# Designing a minibinder against a Myroides M15 family metallopeptidase

This site on the M15 family metallopeptidase from Myroides mixes aromatic side chains with lysines, arginine and aspartates, many of them in loops. The chemical problem is to cover the greasy surfaces while giving nearby polar groups either a partner or access to water.

Target sequence: MPGIAPGIDGSGANKIEYKGQVEDVFVTGDAATDNKIQSLHPAIRMKATNFMKEANSESKNTLIRIAQGIRTFDEQNDLYAKGRTTEGSKVTNAKGGYSNHNFGLAFDIVGITNGKVDYDLDWNSLSTMGKSHGFEWGGDWKKFKDKPHFQNMFGNSIQSLRNKYNSGNRENGYVKF

The starting binder, 69 residues with three helices: MKEEDYSAEALFNFVKRLFDQNPEPPSFSRVLALASLQAKENGDDIEDPDEFINALRSAYEEVKRLVEQ

Predicted complex (target, then binder):
Amino acid sequence: MPGIAPGIDGSGANKIEYKGQVEDVFVTGDAATDNKIQSLHPAIRMKATNFMKEANSESKNTLIRIAQGIRTFDEQNDLYAKGRTTEGSKVTNAKGGYSNHNFGLAFDIVGITNGKVDYDLDWNSLSTMGKSHGFEWGGDWKKFKDKPHFQNMFGNSIQSLRNKYNSGNRENGYVKF
Amino acid sequence: MKEEDYSAEALFNFVKRLFDQNPEPPSFSRVLALASLQAKENGDDIEDPDEFINALRSAYEEVKRLVEQ
């Protein structure tokens, strides 16, 4: 069976040993969150893991969970094509590559309190933690704040990332920047 | 980076969370009421109510069709 050993390459990731190989794992202790992290852009997986571990270490009665990670390009593009090809109706105005979630560089958090979804969280503390792990916070937006939302665009605009992705600047299905 | 590009994403995410929380899809009227209350409570800068309603409706229809796949 796989075992977990401390990271020896300085990555900070949890490691497992399996058949003589050491592999990175991203473990927060909540399987739903861990599954979402595995689908995020590789550049933010460790940052998201460490953010979620700190958030949960500071939380008393509420499990802090990633509720939304990546939103696939194929899903978004299928909806866009439907809107353009269905007679007399429009399915969506948004093409794939117009959301930070499409690139795996954004995620939403939620609280689970007494088994129930809870968005009444300590956003001042959570936003401070997220920023210290390198994330921007949707609660700083002016027009319609998105307090559950965290992202790291690494200085790129959505348009810049879309251009890079569409020109084939990718690695393992994720945009390279 | 200019921040105004995030409003459509924020509305989409808001609607998606409402669909995810409910076993039955919420009506647009319900979504509008909840989005309006959140905007008021958060002090969001809603300069044009008709534009807000249209943007929210677009997000609603996008999420609704995504869920029905």

All structures and binding changes described here are computational predictions, not experimental observations. Changes are always made to the binder, and each variant is compared with the current lead, the best design up to that point.

## 1. Positions 9, 12 and 66

Proline in place of Glu9, with tyrosine in place of both Phe12 and Leu66, is computed to be unfavorable. In the starting design, Glu9 hydrogen-bonds to target Ser99 and the backbone of target Asn100, while Phe12 rests on target Arg71 and Leu66 on target Leu79.

The variant has no reliable binding position, so its contacts are unknown. Proline is a plausible culprit, since it removes the carboxylate and can distort a helix, but either tyrosine could contribute.

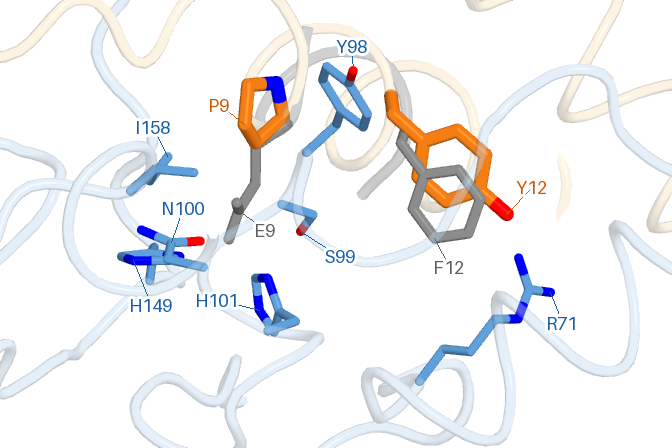
Proline in place of Glu9 and tyrosine in place of Phe12 near target Arg71, Ser99 and Asn100, with old side chains gray, new ones orange and target residues blue. Only one of the repeated predictions is pictured each time, with dashes for its possible hydrogen bonds; a bond that most other predictions lack is treated as absent in the text.

## 2. Positions 13, 17 and 21

Histidine in place of Asn13, tyrosine in place of Arg17 and tryptophan in place of Gln21 are together computed to be strongly unfavorable. Asn13 hydrogen-bonds to target Arg71 and Asp146, Arg17 forms salt bridges with target Asp108 and Asp146, and Gln21 lies against target Val117 and Tyr119.

No dependable complex emerges. The rings probably cannot reproduce this polar network, and tyrosine offers the aspartates no positive charge.

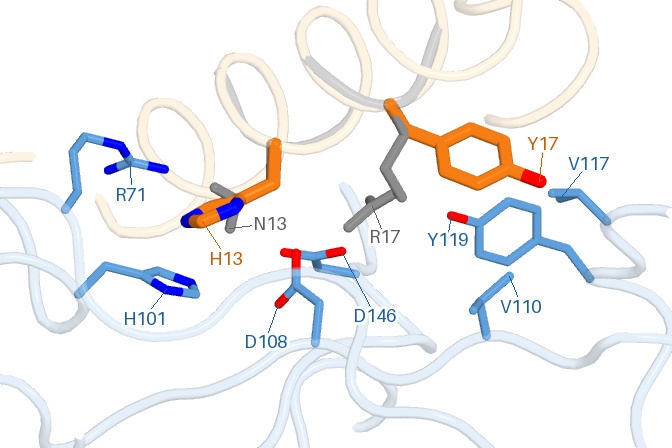
Histidine in place of Asn13 and tyrosine in place of Arg17, overlaid on the earlier pose near target Arg71, Asp108 and Asp146.

## 3. Position 10

With aspartate in place of Ala10, the computed effect is strongly unfavorable. The alanine methyl nestles against target Trp141, Phe144 and Asp146. The variant cannot be placed with confidence, but a larger side chain would probably be crowded here, and this one would also bury a negative charge beside another.

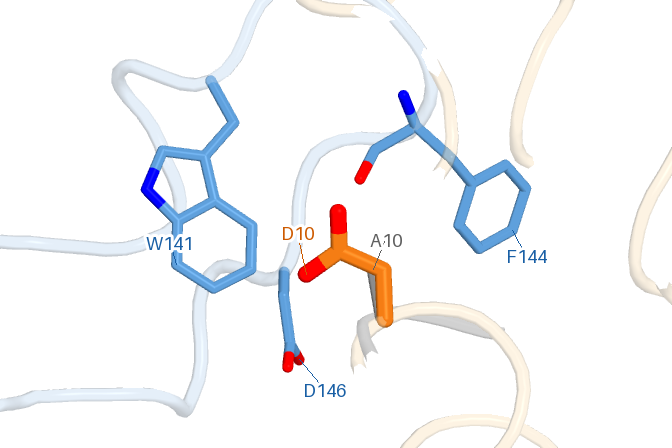
Aspartate in place of Ala10, superimposed on the earlier pose with target Trp141, Phe144 and Asp146.

## 4. Positions 6, 45 and 51

This variant has glutamine in place of Tyr6, glutamate in place of Asp45 and alanine in place of Glu51, a combination computed to be favorable. Gln6 still lies against target Trp141, though the tyrosine's hydrogen bond to target Gln151 is gone. Glu45 keeps a backbone-to-backbone hydrogen bond with target Lys142 and now also packs against that residue. Position 51 has no persistent target contact before or after.

Elsewhere, binder Glu9 gains contact with target Trp141, and binder Gln21 leaves target Val117 and Tyr119. The new packing may outweigh the losses, but no single change can take the credit. All three are carried into the current lead.

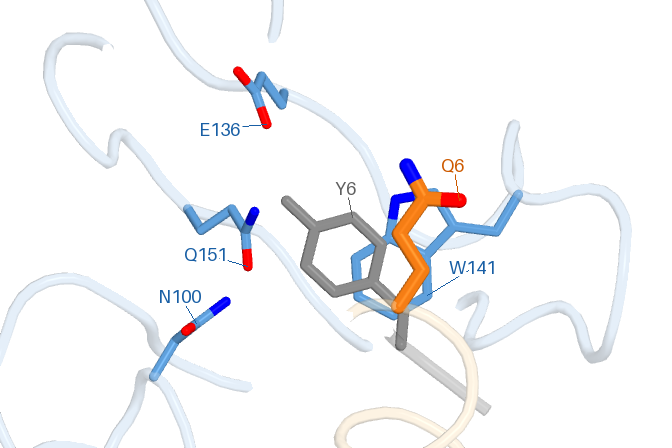
Glutamine in place of Tyr6, with target Asn100, Trp141 and Gln151.

## 5. Positions 6, 17 and 45

Tyrosine in place of Gln6, with aspartate in place of both Arg17 and Glu45, is computed to be strongly unfavorable. The binding geometry becomes uncertain. Two of these changes merely restore starting residues, so suspicion falls on Asp17, which puts a short, negative side chain where arginine paired with target Asp108 and Asp146.

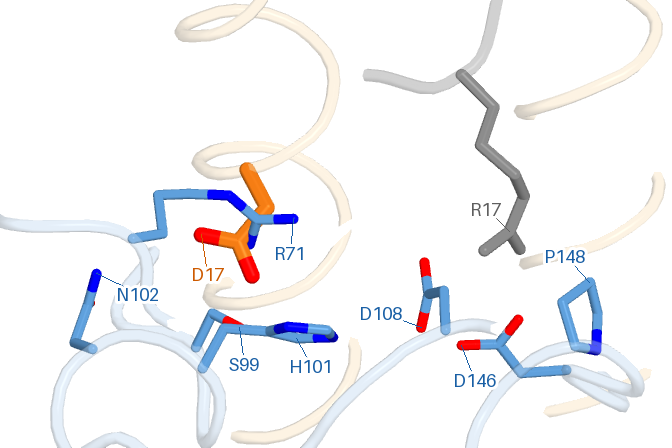
Aspartate in place of Arg17, laid over the earlier pose near target Asp108, Asp146 and Pro148.

## 6. Position 10

Putting tryptophan in place of Ala10 is computed to be highly unfavorable. An indole might seem a natural partner for target Trp141 and Phe144, but alanine already reaches both. No trustworthy bound arrangement is found, most likely because the ring needs more room than exists between the helix and the target loop.

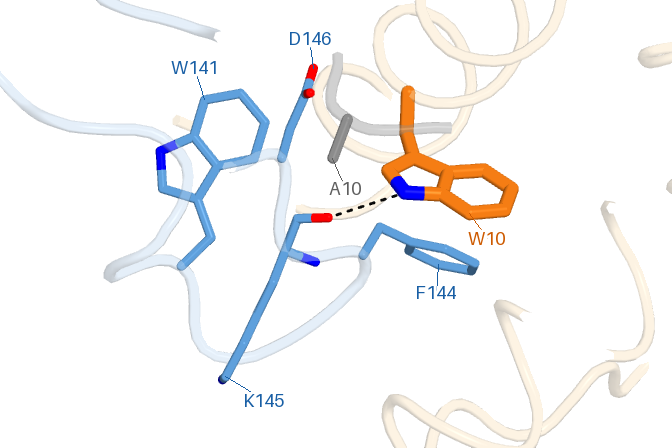
Tryptophan in place of Ala10, beside target Trp141, Phe144 and Asp146.

## 7. Position 10

For lysine in place of Ala10, the computed result is again strongly unfavorable. Lysine could in principle pair with target Asp146, yet the binder has no well-defined placement. Since acidic, aromatic and basic replacements all fare badly, size is a likelier common cause than charge.

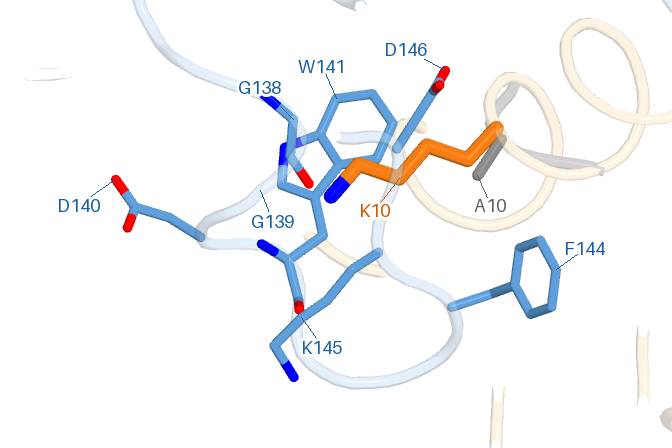
Lysine in place of Ala10, overlaid on the earlier pose with target Trp141, Phe144 and Asp146.

## 8. Position 45

Tryptophan in place of Glu45 is computed to be about neutral. The backbone hydrogen bond to target Lys142 survives, the packing against that residue goes, and binder Lys16 comes near the like-charged target Arg71. A contact made through the backbone may explain why the side chain matters so little. The current lead keeps Glu45.

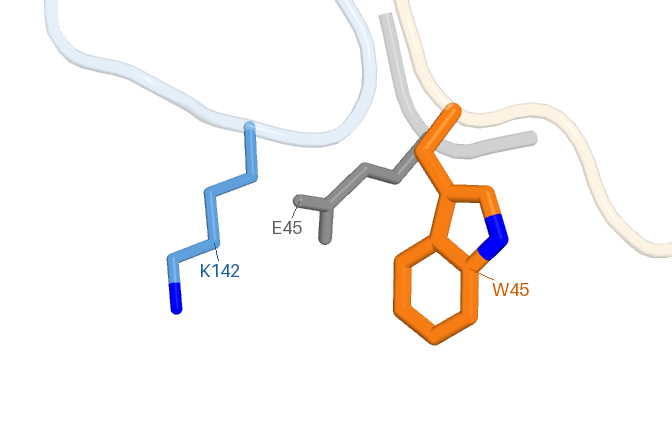
Tryptophan in place of Glu45, next to target Lys142.

## 9. Positions 9, 13 and 17

Combining aspartate in place of Glu9, glycine in place of Asn13 and valine in place of Arg17 is computed to be very unfavorable. In the current lead, Glu9 fits against target Ser99, Asn100, Trp141 and His149, and Asn13 hydrogen-bonds to target Arg71, Asp146 and His149.

The new complex is too uncertain to read. Aspartate keeps the charge but shortens the reach, while glycine and valine remove the polar groups entirely, so several losses may add up.

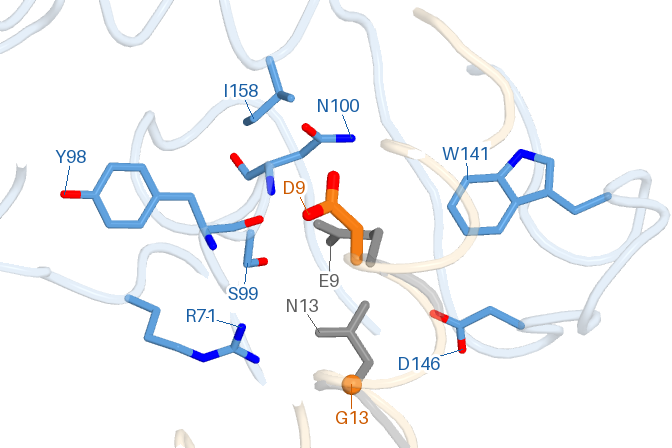
Aspartate in place of Glu9 and glycine in place of Asn13, set on the earlier pose near target Arg71, Ser99, Asn100 and Asp146.

## 10. Positions 10, 12 and 35

Here the changes are methionine in place of Ala10, serine in place of Phe12 and isoleucine in place of Ala35, and they are computed to be strongly unfavorable. Both alanines touch target Phe144, so enlarging them could crowd its ring, while serine offers target Arg71 much less surface. The variant lacks a convincing binding mode, and the earlier single changes suggest that Met10 alone might account for this.

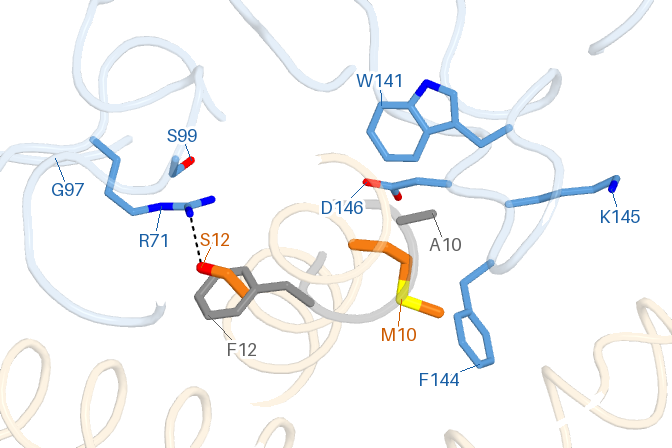
Methionine in place of Ala10 and serine in place of Phe12, with target Arg71, Trp141 and Phe144.

## 11. Positions 9, 17 and 47

Arginine in place of Glu9, plus lysine in place of both Arg17 and Glu47, is computed to be highly unfavorable. No reliable structure shows the new contacts. Arg9 would replace a hydrogen-bond acceptor with a bulky donor, and Lys47 would forfeit the salt bridge that Glu47 makes with target Lys143. Lys17 stays positive but lacks arginine's broad guanidinium group, although its own cost cannot be separated from the charge reversals.

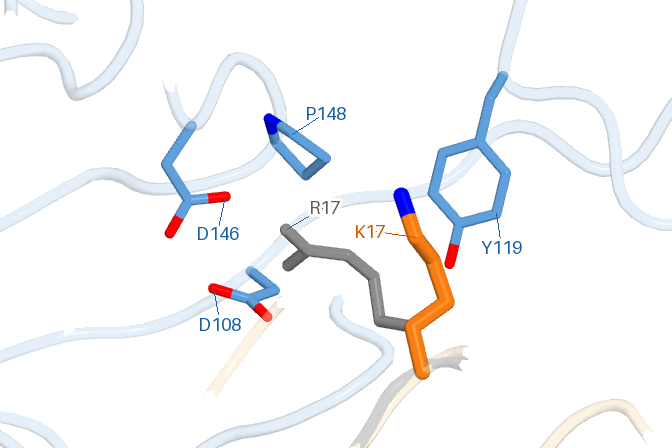
Lysine in place of Arg17, superimposed on the earlier pose with target Asp108, Tyr119, Asp146 and Pro148.

## 12. Positions 10, 13 and 43

With glycine in place of Ala10, glutamate in place of Asn13 and methionine in place of Gly43, the variant is computed to be strongly unfavorable. Its position on the target is unresolved. Glycine removes the methyl packing and tends to weaken helices, and Glu13 would bring a negative charge toward target Asp146. Gly43 only grazes target Lys145, though methionine could alter the binder loop's shape. Any of these might contribute.

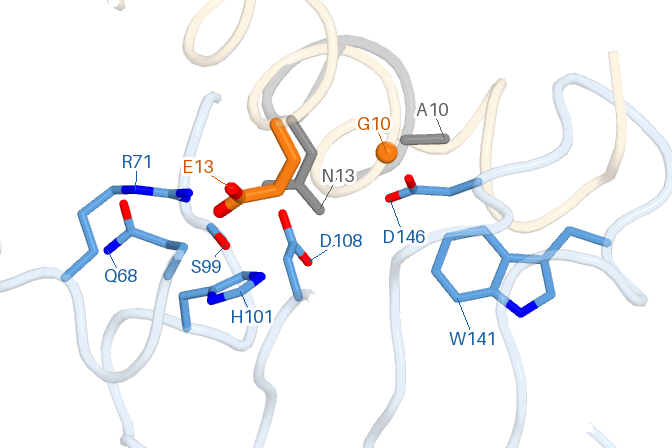
Glutamate in place of Asn13 and glycine in place of Ala10, laid over the earlier pose near target Arg71, Trp141 and Asp146.

## 13. Positions 5, 7 and 44

Lysine in place of Asp5, along with leucine in place of both Ser7 and Asp44, is computed to be very unfavorable. Position 5 only brushes the target in either form, and Leu7 gains packing against target Lys143 and Phe144.

Leu44 still touches target Phe144 and Lys145, but loses the aspartate's salt bridge to that lysine and the hydrogen bond to its backbone. Binder Glu45 also loses its bond to target Lys142, and binder Glu9 and Ala39 lose packing on target Ser99 and Phe144, respectively. Despite some new packing elsewhere, the pattern suggests that Asp44 anchors the binder loop.

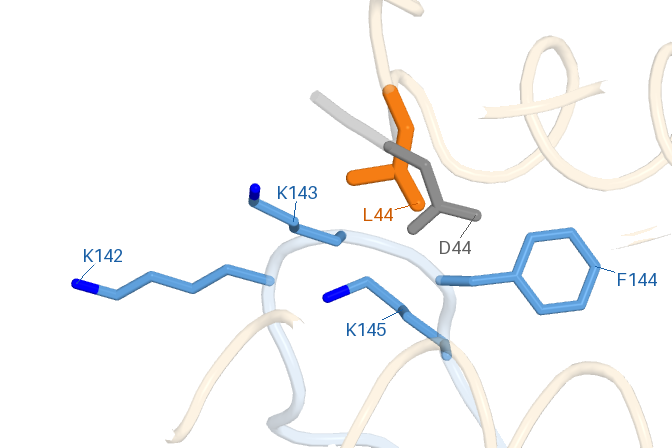
Leucine in place of Asp44, with the old binder overlaid on the new pose beside target Lys142, Lys143, Phe144 and Lys145.

## 14. Position 7

On its own, leucine in place of Ser7 is computed to be favorable. Serine hardly reaches target Lys143, whereas leucine lies against it, plausibly using the lysine's hydrocarbon stem as a hydrophobic surface. Leucine also generally suits a helix better.

Leu7 joins the current lead. The previous variant's loss therefore probably comes from its other changes, with Leu44 the likelier cause.

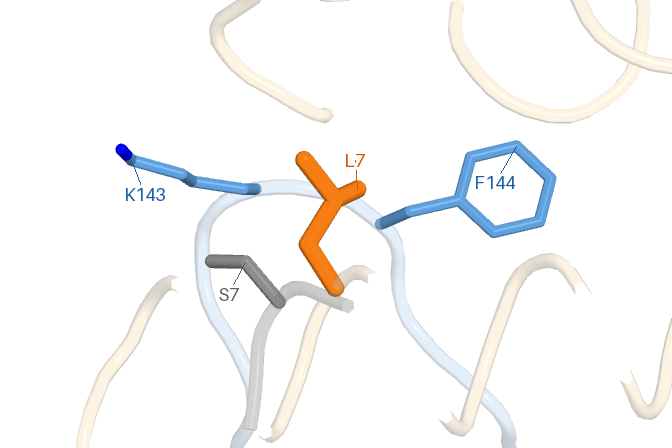
Leucine in place of Ser7, with target Lys143 and Phe144.

## 15. Positions 6, 33 and 46

Tyrosine in place of Gln6, glutamate in place of Ala33 and proline in place of Ile46 are jointly computed to be unfavorable. Tyr6 keeps contact with target Trp141, position 33 has no lasting target contact either way, and Pro46 loses a glancing touch on target Lys143.

Some packing appears elsewhere, but binder Asp44 no longer rests on target Phe144. Proline may reshape the loop, though the contacts do not settle the cause.

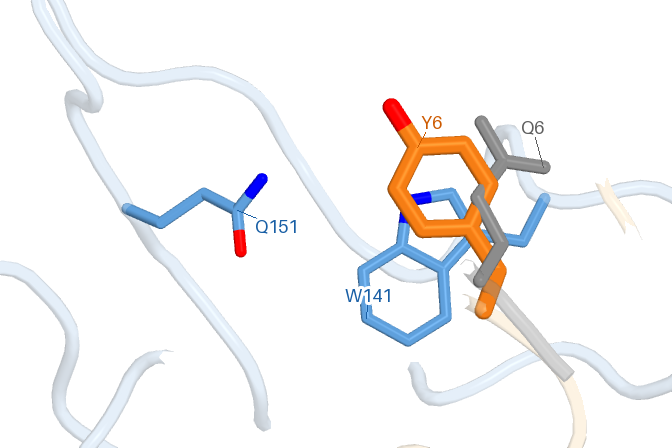
Tyrosine in place of Gln6, near target Trp141 and Gln151.

## 16. Position 66

Methionine in place of Leu66 is computed to make essentially no difference. Leucine skims target Glu75 and Gln76, while methionine settles against target Arg71. That contact apparently adds little, and Leu66 stays.

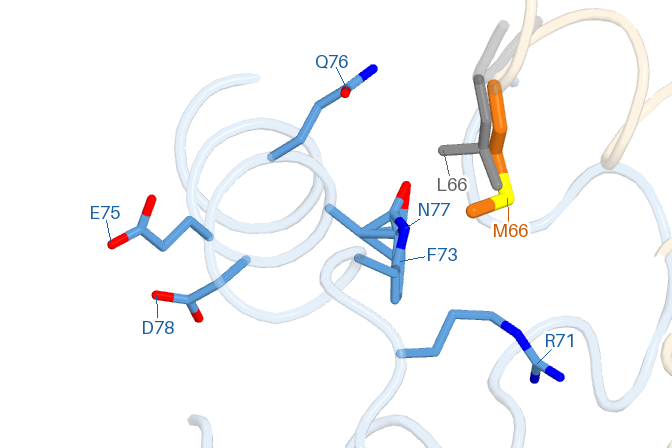
Methionine in place of Leu66, with target Arg71, Glu75 and Gln76.

## The resulting design

The best design is variant 14, with glutamine in place of Tyr6, leucine in place of Ser7, glutamate in place of Asp45 and alanine in place of Glu51. It is computed to be far more favorable than the start, with a confidently predicted interface.

Final sequence: MKEEDQLAEALFNFVKRLFDQNPEPPSFSRVLALASLQAKENGDEIEDPDAFINALRSAYEEVKRLVEQ

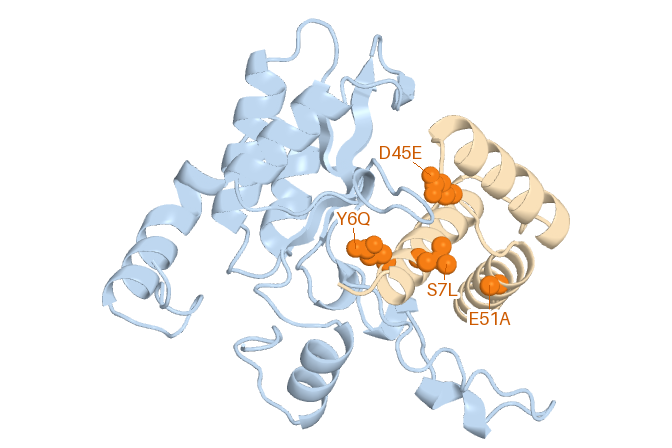
The whole final complex, with the target pale blue, the binder pale orange and side chains that differ from the start as orange spheres.

## What this target wants from a binder

The predictions favor a first helix with well-matched polar groups: Glu9 for target Ser99 and Asn100, Asn13 for target Arg71, Asp146 and His149, and Arg17 for target Asp108 and Asp146. These positions change only in combinations, so their individual importance is inferred. The evidence is more direct for keeping a small alanine at position 10.

Target Phe144 is the hydrophobic center of the modelled interface, surrounded by binder Ala10, Leu11, Phe14, Ala35, Gln38, Ala39 and Phe52. Beside it, the predictions favor aspartate at position 44 to hold target Lys145 and leucine at position 7 to cover target Lys143. Gln6 is favored only as part of a group, and positions 45 and 66 tolerate the single changes tried.

The changes to avoid, on these predictions, are bulk or charge at position 10, reversed charges or lost polar groups at positions 9, 13 and 17, and probably a hydrophobic replacement for Asp44.